Client: What chemical problem does this site on the Comamonas cupin domain-containing protein pose for a binder?

Consultant: It mixes lysines and arginines with exposed aromatic and aliphatic side chains. A binder has to cover the greasy surfaces without stranding the charges beside them. All the structures and binding verdicts here come from computation, not experiment.

Client: The target is: MEETELNQSQDFIEAAAVPLRTKPSKYPKIFAQRMTGRDKQPIGYLLGITHFGVKLTTIHPGSISALHHQHTLQDDLIYVLEGEFTHYTGTQKHIFKSGMRAGFRAGGQAYHLRNFSESDATYIEIGNRIDGHAVIYLEDDLVALMDADGKWSFEQKNGQPY

The starting minibinder, our initial template, is: QRLFAIDTSGFTLDQRGMYRLANVFLNRMYRQGLLGNMTEEEIVRRYKRFFYRNLGQPDDDDFDDEDEEAAFRIFREVLRVALQ

Predicted complex (target, then binder):
Amino acid sequence: MEETELNQSQDFIEAAAVPLRTKPSKYPKIFAQRMTGRDKQPIGYLLGITHFGVKLTTIHPGSISALHHQHTLQDDLIYVLEGEFTHYTGTQKHIFKSGMRAGFRAGGQAYHLRNFSESDATYIEIGNRIDGHAVIYLEDDLVALMDADGKWSFEQKNGQPY
Amino acid sequence: QRLFAIDTSGFTLDQRGMYRLANVFLNRMYRQGLLGNMTEEEIVRRYKRFFYRNLGQPDDDDFDDEDEEAAFRIFREVLRVALQ
């Protein structure tokens, strides 16, 4: 996409016009190596939406959406656009295909998605934004907390930094 | 809504989004009557919280340190216009 063609006042944007983002994981290094097949495209902020986030996420074959995690205050909604995921919530798993949706309420079961297929799979993720939110990782010695300045940081479950 | 306009020539898509975010935030503060009642330092501190709450989510990988620096630089430029 050429820089000069973007219009800051647009209330709409085509998802295909948003460049893929291939940023390194923010997880501590010992976990970040598991996140190499995930690309995210934040969409909502480009449209001025601030009370919730909207992202298009692509998971390449063999990769995961995130570490298995639980939200304390944020609700999430996932809508599968293309491809197939194995959805893990608590001890259960389900096959998610295009058109299927899942809600992950605050305080609910921990979850993540895996792409066991041979093709890329995509979903839209929508989640609210709320102060005091934390993320607890079911299978890893990891907690994400918002610090006094609002920045997210990672700790061990005993409160020690990484 | 007021547009607190700066020179955006050469902005990437992300930087245009950051510019839009800065305007959304400052319009919100303007509508609440808060801009005239705070120091510039306090306004910047509040924007950083807003930014991290909205875009710095721990498992999203949206922005690195360079992106964050650009976001806060853009915010200060927009804020300068808003305070005139």

What does G10Y with P58Y do?

Consultant: It scores below the template. The binder's position 10 has no stable contact either way. Its Tyr58 keeps proline's contacts with the target's Val135, Ala144, Trp152 and Phe154 and adds a hydrogen bond to His71, while binder Gln57 loses one. The contacts leave the loss largely unexplained.

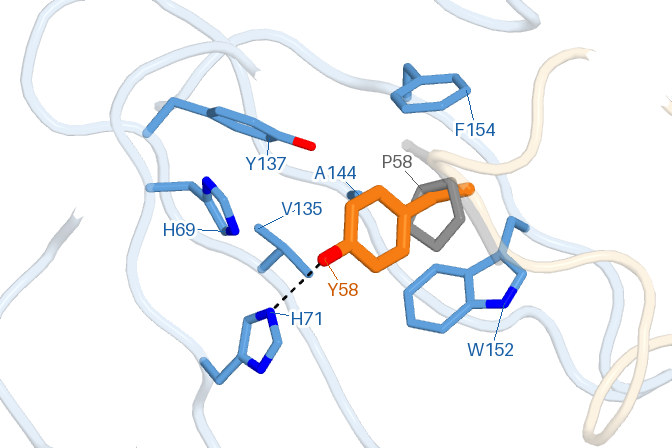
P58Y near target Val135, Trp152 and Phe154, with the old side chain gray, the new one orange and target residues blue. Only one of the repeated predictions is pictured each time, with dashes for its possible hydrogen bonds; the text counts only contacts that most of the models share.

Client: And R53P, F63Q and E68Q together?

Consultant: A large predicted loss, and the binder shifts position. Salt bridges from its Arg53 and Glu68 to the target's Asp131 and Lys151 disappear, as does Phe63's contact with target Arg21. Proline may also disrupt the second helix, but the causes can't be separated.

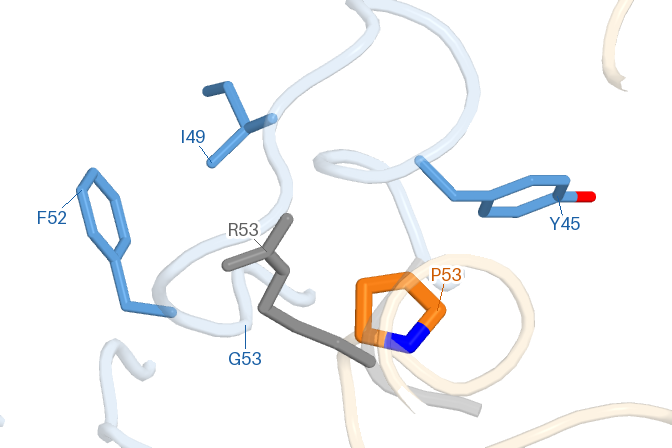
R53P near target Tyr45, Phe52 and Gly53, with the old binder overlaid on the new pose.

Client: What about L21H?

Consultant: That scores above the template and replaces it. In the first helix, Leu21 only grazed the target's Thr50, whereas His21 rests against target Tyr45. Ring-to-ring contact plausibly helps, though polar contacts elsewhere also rearrange.

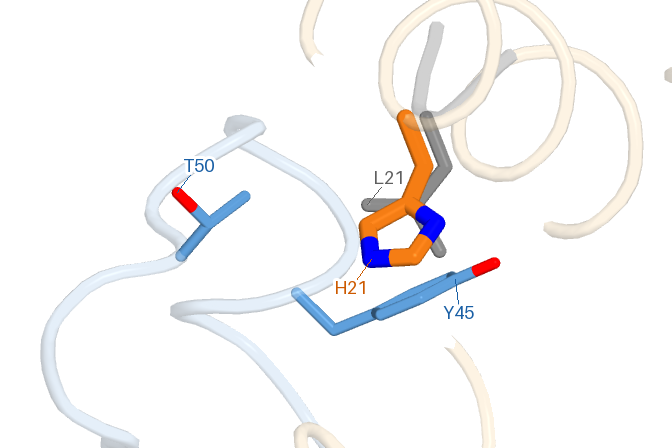
L21H beside target Tyr45 and Thr50.

Client: How do R16L, N54V and Q57P fare?

Consultant: They bring a predicted gain, and all are carried forward. The binder's Val54 keeps asparagine's contacts with target Thr50 and Arg129 and adds Tyr45. Pro57 trades a hydrogen bond to target His71 for contact with His133, Val135 and Trp152. Leu16 gives up arginine's contact with target Leu6. Better nonpolar coverage is a likely reason, but no single mutation can take the credit.

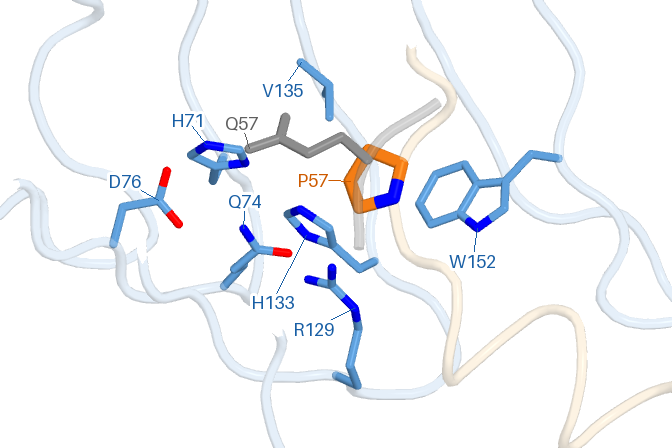
Q57P among target His71, His133, Val135 and Trp152.

Client: What happens with Y19S and D67P?

Consultant: The pair scores below the template. Neither residue at binder position 19 holds a contact. In the third helix, Pro67 gives up aspartate's salt bridge to the target's Lys23, which may account for the loss.

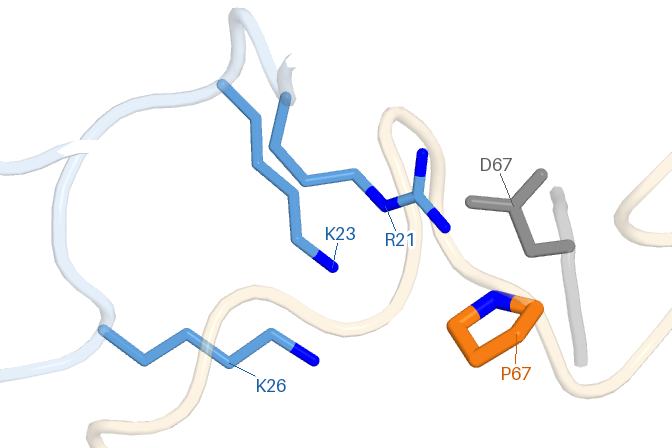
D67P near target Arg21, Lys23 and Lys26.

Client: And D59E?

Consultant: The score is about level, so the template stays. In the binder's acidic loop, Asp59 forms salt bridges with the target's Arg38, Lys40 and Lys55. The longer glutamate instead meets target Tyr27, Tyr137 and, through a backbone hydrogen bond, Arg38. Binder Asp60 picks up the Lys40 bridge, perhaps compensating.

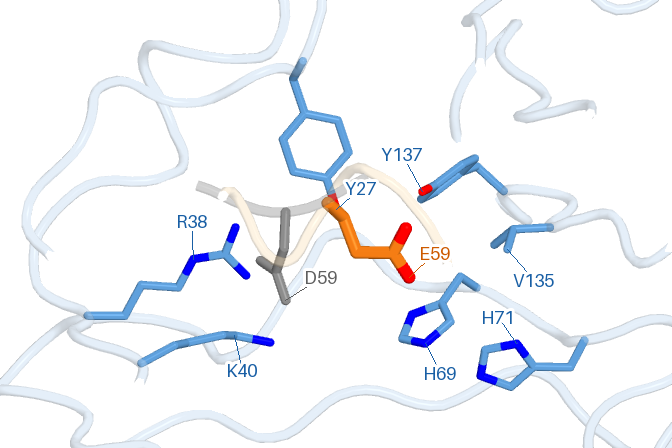
D59E among target Tyr27, Arg38, Lys40 and Tyr137.

Client: What do T8Y, V54E and P58I give?

Consultant: They score far below the template. The binder's Tyr8 newly reaches target Met1, but Glu54 loses valine's contact with Thr50, and Ile58 leaves the target's Trp152 and Phe154 for His69. Placing a charge against target Tyr45 and abandoning that aromatic patch could both be costly.

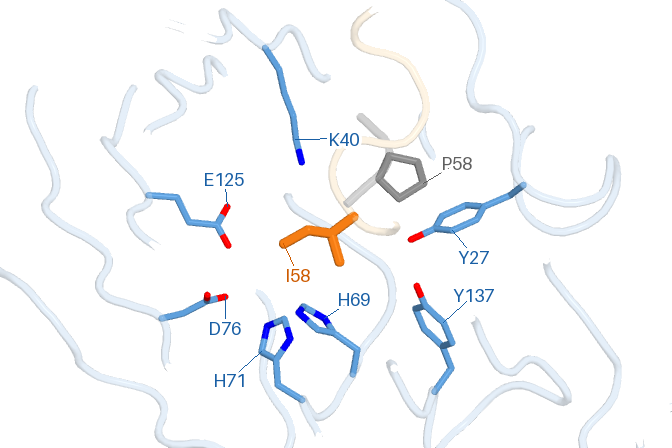
P58I near target Tyr27, His69 and His71, with the old binder overlaid on the new pose.

Client: How about H21Y with G56D?

Consultant: That is a predicted loss. The binder's Tyr21 touches more of the target than histidine did, adding Gly44, Ile49 and Thr50. Asp56 gains a salt bridge to target Lys26 but loses glycine's backbone hydrogen bond to Trp152. The loop may need glycine's flexibility, or the larger ring may displace binder Arg20, which loses contacts.

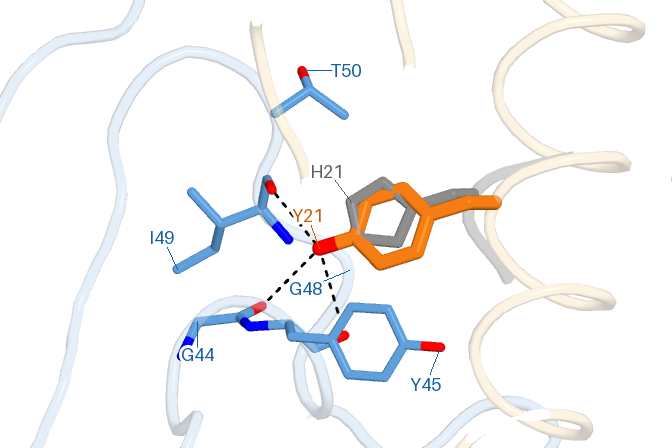
H21Y beside target Gly44, Tyr45, Ile49 and Thr50.

Client: What if G17A accompanies D59E?

Consultant: There is no clear change, and neither is kept. The binder's Ala17 settles against target Tyr45 and Leu46, which glycine scarcely reached, and Glu59 again swaps salt bridges for Tyr27. Since D59E alone is also level, the added methyl seems to contribute little here.

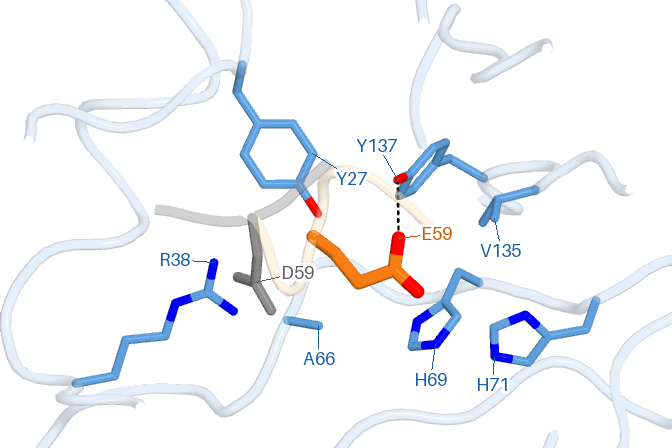
D59E near target Tyr27, Arg38 and Tyr137.

Client: And M18F, R49F and E68L?

Consultant: The predicted loss is large. The binder's Phe18 gains contact with target Tyr45, and Phe49 lies against Asp149 and Gly150. However, Arg49's hydrogen bond to the target's Ala148 backbone goes, along with Glu68's salt bridges to Lys26 and Lys151. Greasy side chains are probably poor partners for that charged edge.

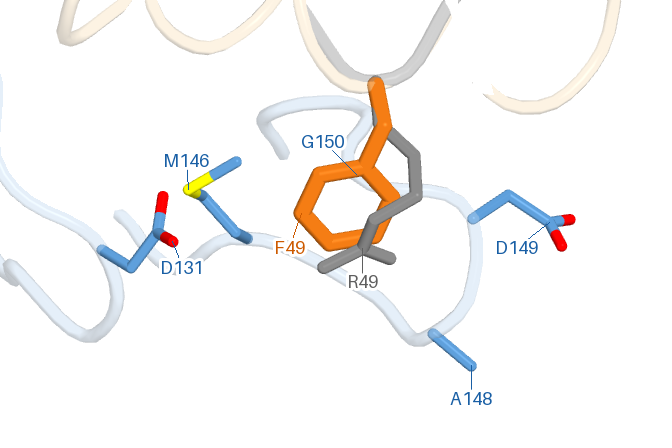
R49F near target Ala148, Asp149 and Gly150.

Client: Where do R49N and P58V land?

Consultant: Below the template. The binder's shorter Asn49 misses the bond to target Ala148, and Val58 holds no stable contact where proline met target Lys26, Trp152 and Phe154. Either could be responsible. Every replacement of Pro58 so far has accompanied a loss, suggesting that its ring shapes the loop, though none is tested alone.

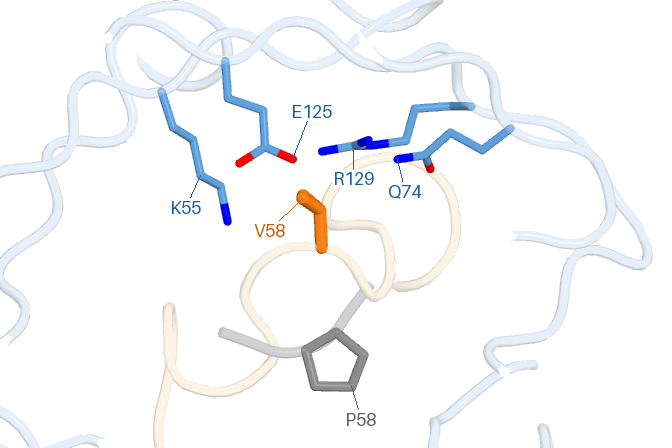
P58V near target Lys55, Gln74 and Arg129, with the old binder overlaid on the new pose.

Client: What does L3D do?

Consultant: The score is essentially unchanged, and the template stands. Neither side chain near this end of the binder holds a lasting contact in this comparison, which fits the result.

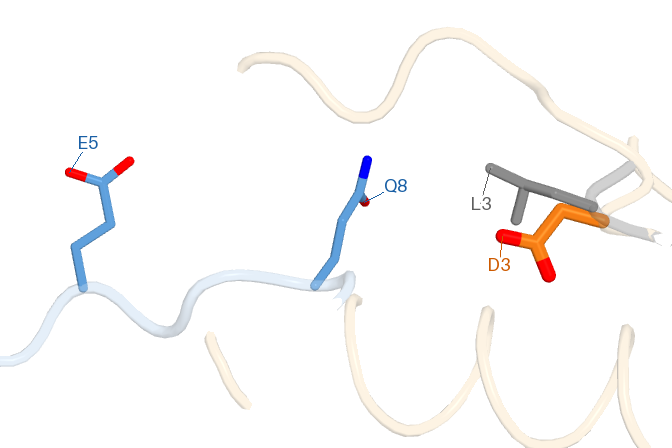
L3D near target Glu5 and Gln8.

Client: What about G17A with V24I?

Consultant: This pair scores above the template and becomes the new one. The binder's Ala17 again meets target Tyr45 and Leu46, while Ile24 reaches target Gly48, which valine only brushed. Both plausibly tighten the fit of the first helix. Alanine's earlier neutral showing points toward isoleucine or the combination, but V24I is not isolated.

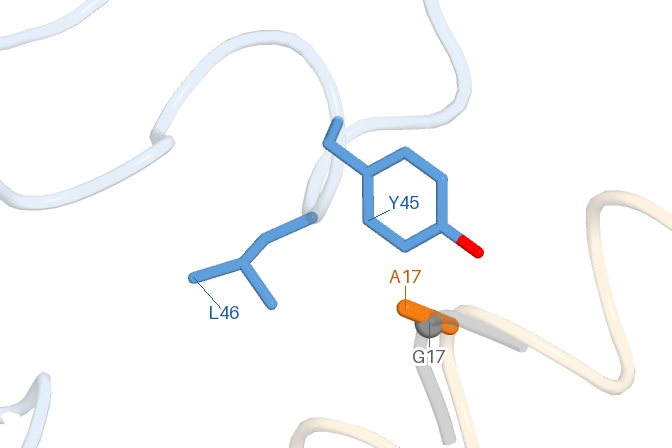
G17A against target Tyr45 and Leu46.

Client: How do A17W, R20Y and L55Q compare?

Consultant: They fall far below the template. The binder's Trp17 and Gln55 both lose the contact their predecessors made with target Tyr45. Tyr20 touches target Leu6 and Gln10 but forfeits arginine's salt bridge to Asp11 and hydrogen bonds to the Gln10 and Leu47 backbones. Crowding and lost polar pairing may both contribute.

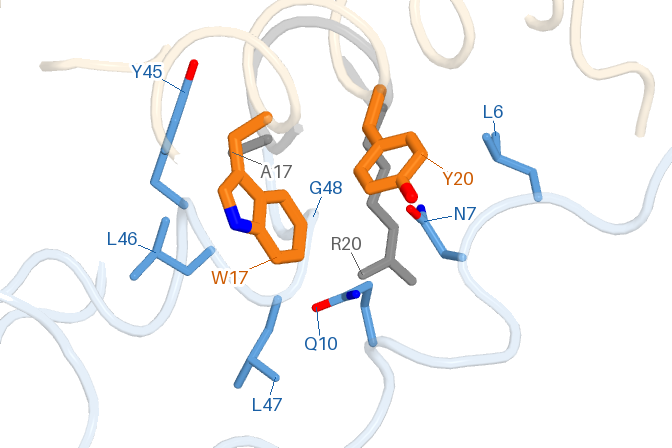
R20Y and A17W near target Leu6, Gln10, Tyr45 and Leu46.

Client: And D14I?

Consultant: It scores about even and isn't adopted. The binder's Asp14 forms a salt bridge with target Arg21, whereas isoleucine leans on Arg21 and Tyr45. Binder Asp67 takes over the bridge, so the trade may simply balance.

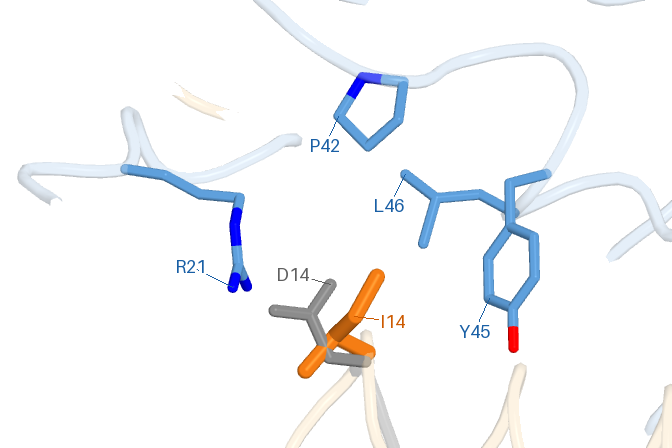
D14I beside target Arg21 and Tyr45.

Client: What comes of Q1N with E68D?

Consultant: Neither a predicted gain nor a loss, so the template holds. The binder's first residue has little contact either way. Asp68 keeps the charge but loses glutamate's salt bridges to target Lys26 and Lys151. Those bridges therefore look dispensable, which cautions against blaming them for the earlier losses.

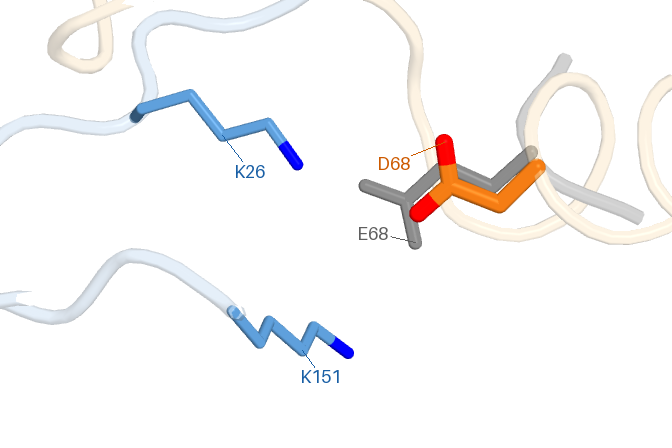
E68D near target Lys26 and Lys151.

Client: Which design comes out best overall?

Consultant: The one carrying R16L, G17A, L21H, V24I, N54V and Q57P. It scores far above the start, with a confidently predicted interface. Its sequence is: QRLFAIDTSGFTLDQLAMYRHANIFLNRMYRQGLLGNMTEEEIVRRYKRFFYRVLGPPDDDDFDDEDEEAAFRIFREVLRVALQ

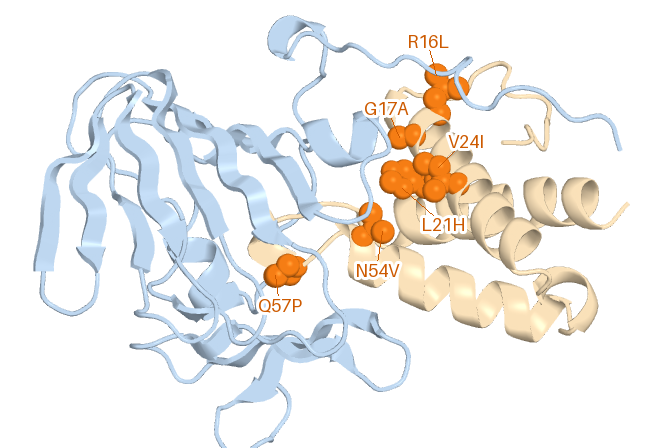
The final complex, target pale blue and binder pale orange, with side chains that differ from the start as orange spheres.

Client: So what does this target want from a binder?

Consultant: The predictions favor close coverage of the target's Tyr45 to Thr50 stretch by modestly sized side chains: the binder's Ala17, His21, Ile24, Val54 and Leu55. They also favor the binder's Gly56, Pro57 and Pro58 against the aromatic patch around target Trp152.

Around those, the best design pairs its Arg20 and Arg53 with target Asp11 and Asp131, and its Arg49 with the Ala148 backbone. Its acidic loop and third helix face the target's Arg21, Lys23, Lys26, Arg38 and Lys40. Binder positions 3 and 14 tolerate the swaps tried, and 59 and 68 accept either acid.

The predictions argue against replacing Pro58 or those arginines, putting proline at binder positions 53 or 67, adding bulk at 17 or 21, and making 54 or 55 polar. Those warnings come from combined mutations, so each is less certain than the overall pattern.